The target is ADP-ribosylation/crystallin J1 from Actinomycetes.

Target sequence: MTTLTLWRPTGPKELDLVRSSGWRRWPPRLPDQPIFYPVLNEDYAIMIARDWNVPASGTGYVTRFEVDAGFAARYPVRQAGGDSILELWVPAEELEEFNDHIVGLIEVVHEFR

Starting sequence of the 75-residue minibinder: MKYKKAIEKIREYFKDYPNFLADIVLSKKGTIYVPVRIDLGIMIFRVVGDKVYLTQNDGISDEYVDVVMSILQSQ

Here is the predicted structure of the unmutated complex.
């Protein structure tokens, strides 16, 4: 089985929900958050966690997880700028199906305060 | 289609911005979203029929929101 490695910068509230899932699932999106957008580069996730999540919520976390590559292929890689500014855009209504294709555990790999 | 021209106009407006991304996302249920990333900020529009709604804005100035809204609504 081939997997795609993804990262997601996040704050403490979302991380608490991930922890409560047994480190296996991202929580449902709020109505004002219609897109789940994990990123494909660890340094990009670090930048967001440090420069966005820390100012916004006091703590920034970088998580890492694997998803079935065949499934992930339905979501085009979106490139915003440089070679490492890459993300997927997953509509909120597809997040339950996306969660079903996560392989293994969602891991915290960096924490910033 | 209809919003493809709008995306082209949005991209032209922000063409010199170093970290910019805009595109159409069609969900499996048929909902049309237009996410627009500018640096670390992101705004997301939802399109229902002829109406355009700003569904999310994280860190994008009102000026840029107004530009994108105007382009989307002119379709």
């Amino acid at each position: 089985m081939t997997t795609l490695t993804l990262w997601r910068p996040t704050g403490p509230k979302e991380l608490d929900l991930v922890r409560s899932s047994g480190w296996r699932r991202w929580p449902p999106r709020l109505p004002d958050q219609p897109i789940f957008y994990p990123v494909l580069n660890e340094d990009y996730a670090i930048m967001i966690a440090r420069d966005w999540n820390v100012p916004a919520s006091g703590t920034g976390y970088v998580t890492r997880f694997e998803v079935d590559a065949g499934f992930a292929a339905r979501y085009p890689v979106r490139q915003a700028g440089g070679d490492s500014i890459l993300e997927l855009w997953v509509p909120a209504e597809e997040l339950e199906e996306f969660n079903d294709h996560i392989v293994g555990l969602i891991e915290v790999v960096h924490e910033f305060r | 289609m209809k919003y493809k021209k709008a995306i082209e106009k949005i991209r032209e407006y922000f063409k010199d911005y170093p970290n910019f991304l805009a595109d159409i996302v069609l969900s499996k249920k048929g909902t049309i979203y237009v996410p627009v990333r500018i640096d670390l900020g992101i705004m997301i529009f939802r399109v229902v029929g002829d109406k355009v709604y700003l569904t999310q804005n994280d860190g994008i100035s009102d000026e840029y929101v107004d530009v994108v809204m105007s382009i989307l609504q002119s379709q």

All structures and binding changes described here are predictions of a computational model, not experimental observations.

The first variant carries L21F, in the binder's first strand, and scores far below the starting design. The leucine lies against target residues R78, Q79, A80 and W89, whereas with phenylalanine the model cannot place the binder reliably. That leaves no new contacts to interpret, but a reasonable inference is that the rigid ring needs more room than this spot offers. The starting design remains the parent sequence, the one on which the next mutation is made.

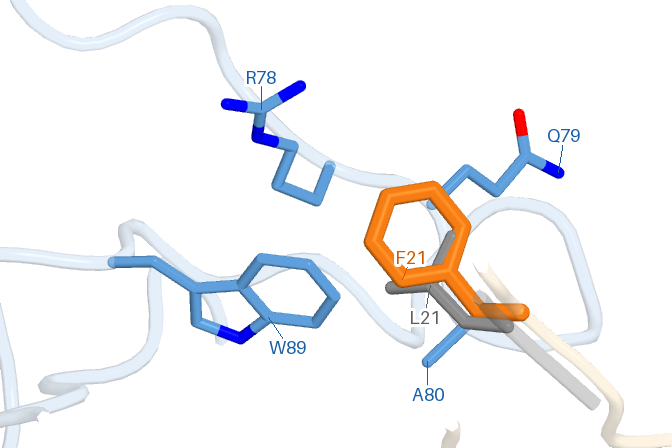
L21F, with the old side chain in gray, the new one in orange, and target residues R78, Q79, A80 and W89 in blue. Dashes in these pictures mark polar contacts in a single prediction; the text goes by what most predictions agree on, which may be fewer bonds.

Further along the same strand, S27Y is expected to hurt. The serine touches the target's P91 and E93 and forms a hydrogen bond with E93. Tyrosine keeps both neighbors and also reaches E94, but the hydrogen bond disappears, and the binder's K28 loses its packing and backbone hydrogen bond with E94. The extra surface apparently does not make up for these polar interactions.

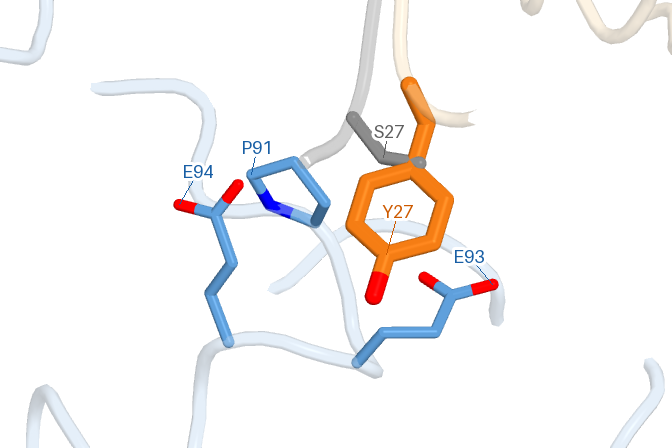
S27Y beside target residues P91, E93 and E94.

With V25Y, also in the first strand, computed binding goes down sharply. Valine rests on the target's W89 and P91, whose rings suit a compact hydrophobic partner. The tyrosine variant yields no trustworthy bound arrangement, probably because its much longer side chain cannot fit against them.

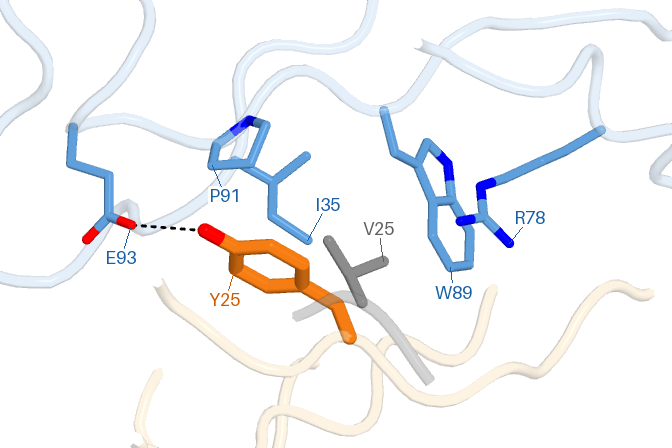
V25Y with the target's I35, R78, W89, P91 and E93.

D58E, in the fourth strand, scores about level with the parent sequence. Aspartate and glutamate both lie against the target's W52, so the added methylene brings no new partner. The binder's Q56 loses contact with the target's Q33 at no evident cost. The mutation is not kept.

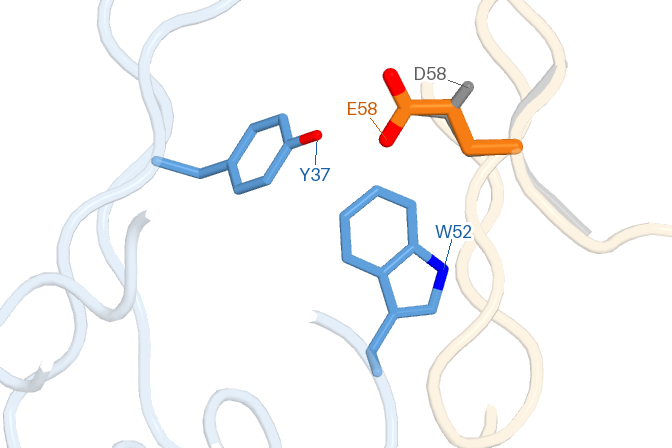
D58E near target residues Y37 and W52.

The loop mutation L40M leaves computed binding essentially unchanged. Leucine only grazes the target's helical residues M47, I48, D51 and W52, while the more flexible methionine settles against M47, I48 and D51. The contact between binder Q56 and target Q33 is again lost. Closer local packing does not necessarily improve a design, and leucine stays.

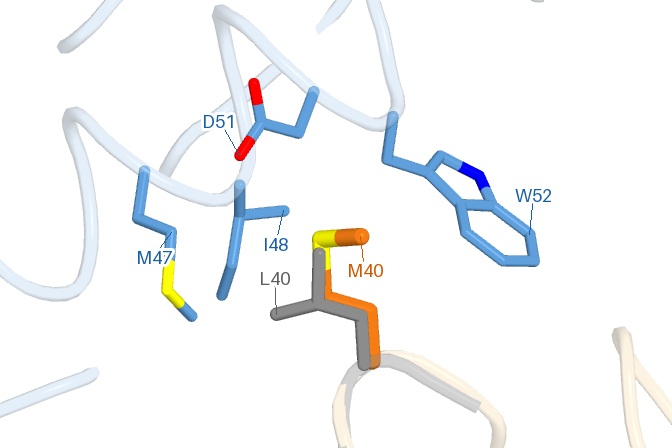
L40M alongside M47, I48, D51 and W52 of the target.

A variant with Q56L, in the fourth strand, scores below the parent sequence. Glutamine touches the target's Q33 and hydrogen-bonds to its Y37. Leucine has no polar group with which to do this and merely brushes the target's D32 and Y37. A backbone hydrogen bond between binder F20 and target A80 also goes, although the missing amide is the more direct explanation.

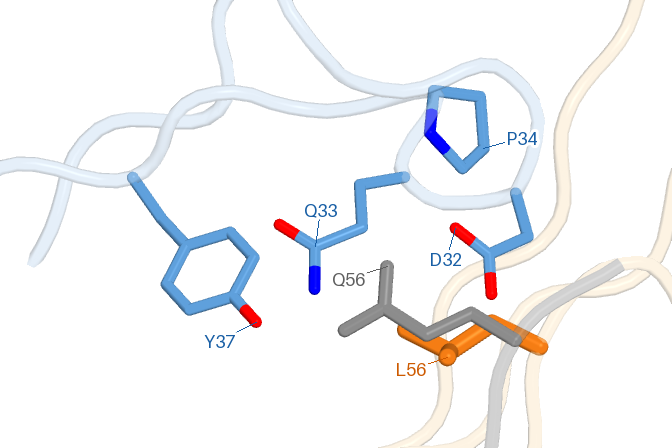
Q56L among target residues D32, Q33, P34 and Y37.

At the neighboring position, T55K makes computed binding go up. Threonine sits against the target's D32 and P34, whereas lysine makes only glancing contact with P31, D32 and P34, and binder Q56 no longer touches target Q33. These contacts do not explain the gain. A positive charge near the acidic D32 may be favorable, but no salt bridge is modelled. T55K becomes part of the parent sequence.

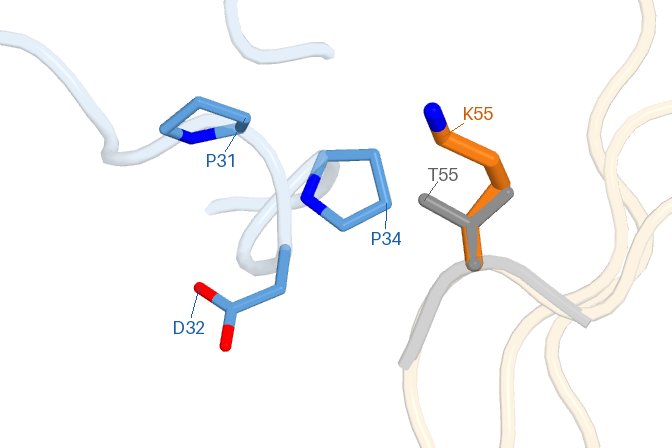
T55K next to the target's P31, D32 and P34.

R37L, in the second strand of this new parent sequence, is expected to weaken binding. Arginine lies along the target's E87 and forms a salt bridge with it. Leucine, shorter and uncharged, only skims the target's Y44 and A80. Elsewhere, binder D23 gains contact with target W89, and binder K29 loses contact with target E93. Loss of the charge pair is the likeliest cause, and arginine is retained.

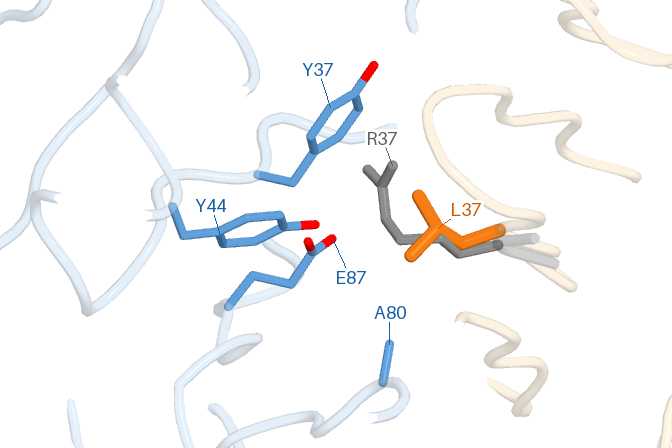
R37L with target residues Y37, Y44, A80 and E87.

Back in the fourth strand, D58Q makes no appreciable difference to predicted binding. Glutamine leans on the target's W52 just as aspartate does. Since aspartate, glutamate and glutamine all fare alike, this contact seems to require neither a negative charge nor an exact length. The parent sequence keeps D58.

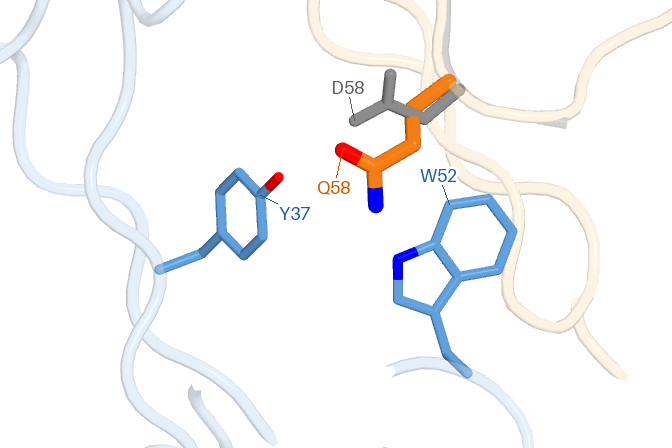
D58Q beside the target's Y37 and W52.

The first-strand mutation V25P scores far below the parent sequence. Valine contacts both W89 and P91 of the target, but proline keeps only W89. The target's E93 also loses its packing with binder S27 and its hydrogen bond with binder Y33. New contacts from binder N19 and D23 to target G81 and W89, respectively, do not compensate. Proline lacks a backbone NH and restricts the chain's geometry, so it may distort the strand as well as cover less of the nonpolar patch.

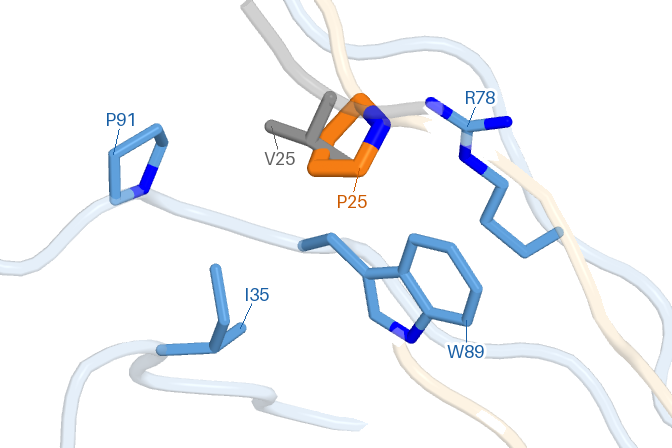
V25P with I35, R78, W89 and P91 of the target.

K28E reverses a charge in the loop after the first strand, and computed binding holds about steady. Lysine forms a salt bridge with the target's E97 but sits near the positive R74. Glutamate pairs with R74 instead and sits near the negative E94 and E97. Both keep the packing and backbone hydrogen bond with E94. In such mixed surroundings, either charge meets attraction and repulsion, which plausibly makes this an even trade. The mutation is not carried forward.

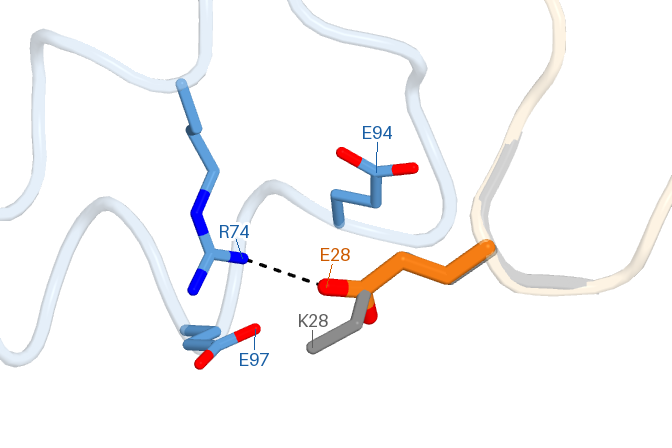
K28E among target residues R74, E94 and E97.

Computed binding goes down with S27G. Without the serine side chain, the hydrogen bond to target E93 and the contact with P91 vanish, leaving only a light touch on E93. The binder's K28 also rearranges, moving its backbone hydrogen bond from target E94 to E93 and losing its salt bridge with E97. Taken with S27Y, this suggests that a small hydrogen-bonding side chain both engages E93 and helps position the adjacent loop.

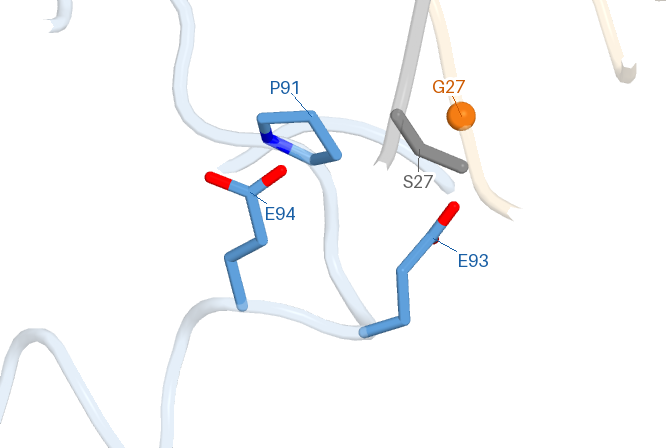
S27G near the target's P91, E93 and E94.

Q56Y is expected to hurt. In the current parent sequence, glutamine lies against the target's D32 and P34 and hydrogen-bonds to its Y37. Tyrosine spreads over D32, Q33 and P34 but does not make that bond, despite its hydroxyl. Binder D23 gains contact with target W89, and binder R37 gains a hydrogen bond to target Y44, without rescuing the variant. Both replacements of Q56 lose the bond to Y37, which points to it as glutamine's useful contribution.

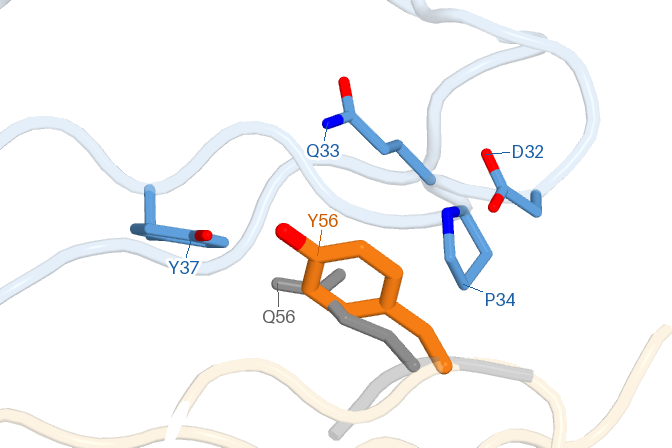
Q56Y with target residues D32, Q33, P34 and Y37.

In the first strand, L21P scores below the parent sequence. Proline preserves leucine's contacts with the target's Q79, A80 and W89 but not with R78, while binder N19 picks up target G81. So modest a change in contacts does not clearly account for the result. The cost may instead come from proline's backbone, which is generally poorly suited to a strand.

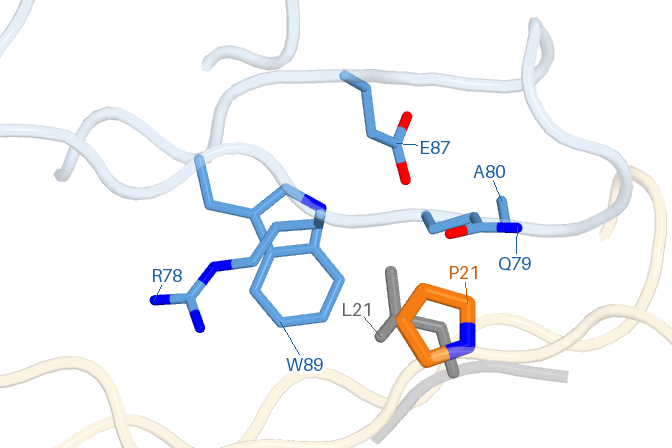
L21P beside the target's R78, Q79, A80, E87 and W89.

P35A, in the second strand, is expected to help. Alanine touches the target's W89 as proline does, and the new contacts appear elsewhere: binder V25 now reaches target I35, and binder R37 reaches target A80. Removing proline may let the strand adopt a more regular shape and seat nearby side chains better. P35A joins T55K in the parent sequence.

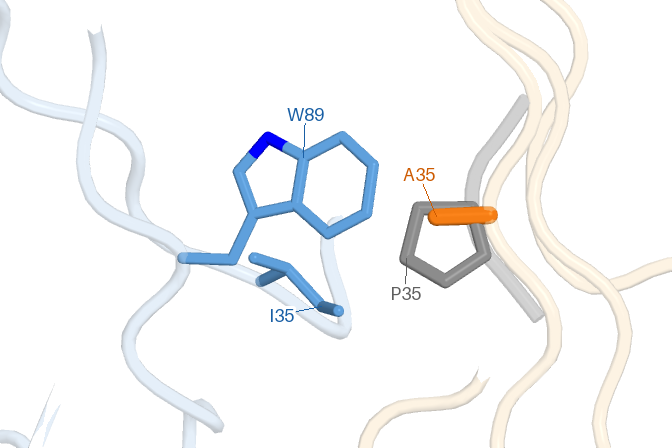
P35A with target residues I35 and W89.

With the loop mutation L40H, computed binding falls. In this parent sequence, leucine rests on the target's D51 and W52. Histidine gives up both for M47, and binder N19 gains contact with target G81. Given that methionine was tolerated earlier, this helical surface may prefer a nonpolar, adaptable side chain to a polar ring. Leucine is kept.

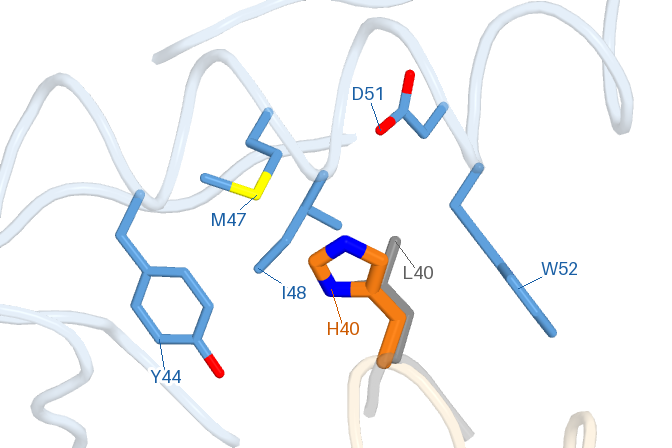
L40H alongside the target's Y44, M47, I48, D51 and W52.

The L21G variant scores far below the parent sequence. Leucine here sits against the target's R78, A80 and W89, whereas glycine scarcely reaches Q79, A80 and W89. No other contacts change. Removing the side chain probably leaves the surface of A80 and W89 uncovered, and glycine's flexibility may also loosen the strand.

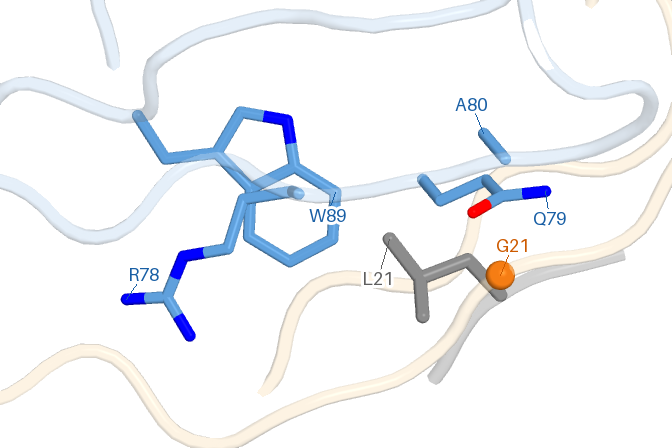
L21G near target residues R78, Q79, A80 and W89.

At the same position, L21A scores above the parent sequence. Alanine lets go of the target's R78 but still fits against A80 and W89. Binder R37 loses its packing on target E87 while keeping the salt bridge. A methyl group appears sufficient here: it supplies the contact that glycine lacks, without phenylalanine's bulk or proline's backbone constraint. The contacts alone do not show why it surpasses leucine, though a tight space would be consistent with the series. L21A is carried forward.

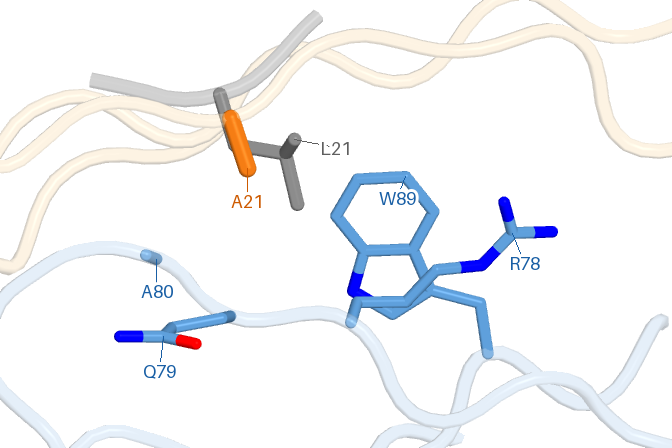
L21A with R78, Q79, A80 and W89 of the target.

D23K, a charge reversal in the first strand, sends computed binding steeply down. Aspartate lies against the target's R78 and forms a salt bridge with it, while the lysine variant has no dependable modelled complex. The likely reason is that an attraction has become a repulsion. Unlike binder position 28, this position has no alternative partner among its contacts in the parent sequence to welcome the opposite charge. Aspartate stays.

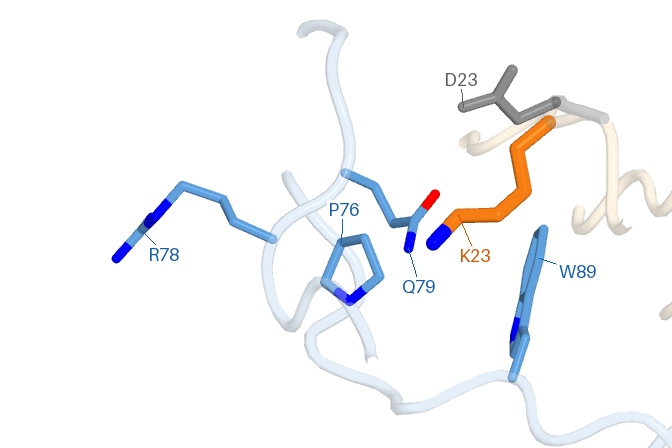
D23K beside target residues P76, R78, Q79 and W89.

The best design combines L21A, P35A and T55K. It scores far above the starting design, and its interface is predicted with confidence.

Final sequence: MKYKKAIEKIREYFKDYPNFAADIVLSKKGTIYVAVRIDLGIMIFRVVGDKVYLKQNDGISDEYVDVVMSILQSQ

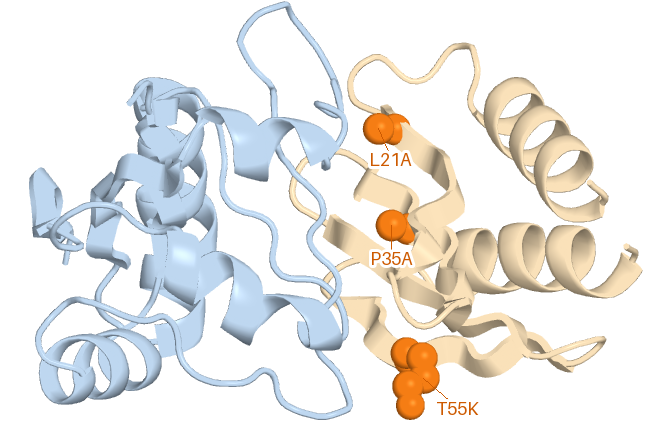
The whole final complex, with the target in pale blue, the binder in pale orange, and the side chains of L21A, P35A and T55K as orange spheres.

Against this target, the predictions favor compact nonpolar side chains around the target's W89. On the binder, that means alanine at 21 against A80 and W89, valine at 25 against I35, W89 and P91, and alanine at 35 against W89. They disfavor the aromatic rings tried at 21 and 25, glycine at 21, and proline at any of these strand positions.

Around that patch, the predictions favor keeping specific polar pairs: binder D23 with target R78, binder R37 with target E87, binder S27 with target E93, and binder Q56 with target Y37. Every replacement tried at these positions is expected to hurt, most severely the positive charge at 23. The binder's T31, Y33, I42 and I44 also contact the target in the final model, but their preferences are untested.

Elsewhere on the binder, lysine is favored over threonine at 55, near the target's D32, and leucine or methionine over histidine at 40. Position 28 accepts lysine or glutamate, and position 58 accepts aspartate, glutamate or glutamine. Overall, the predictions favor strands with small, well-fitted side chains at W89, and they do not reward added bulk that costs a hydrogen bond.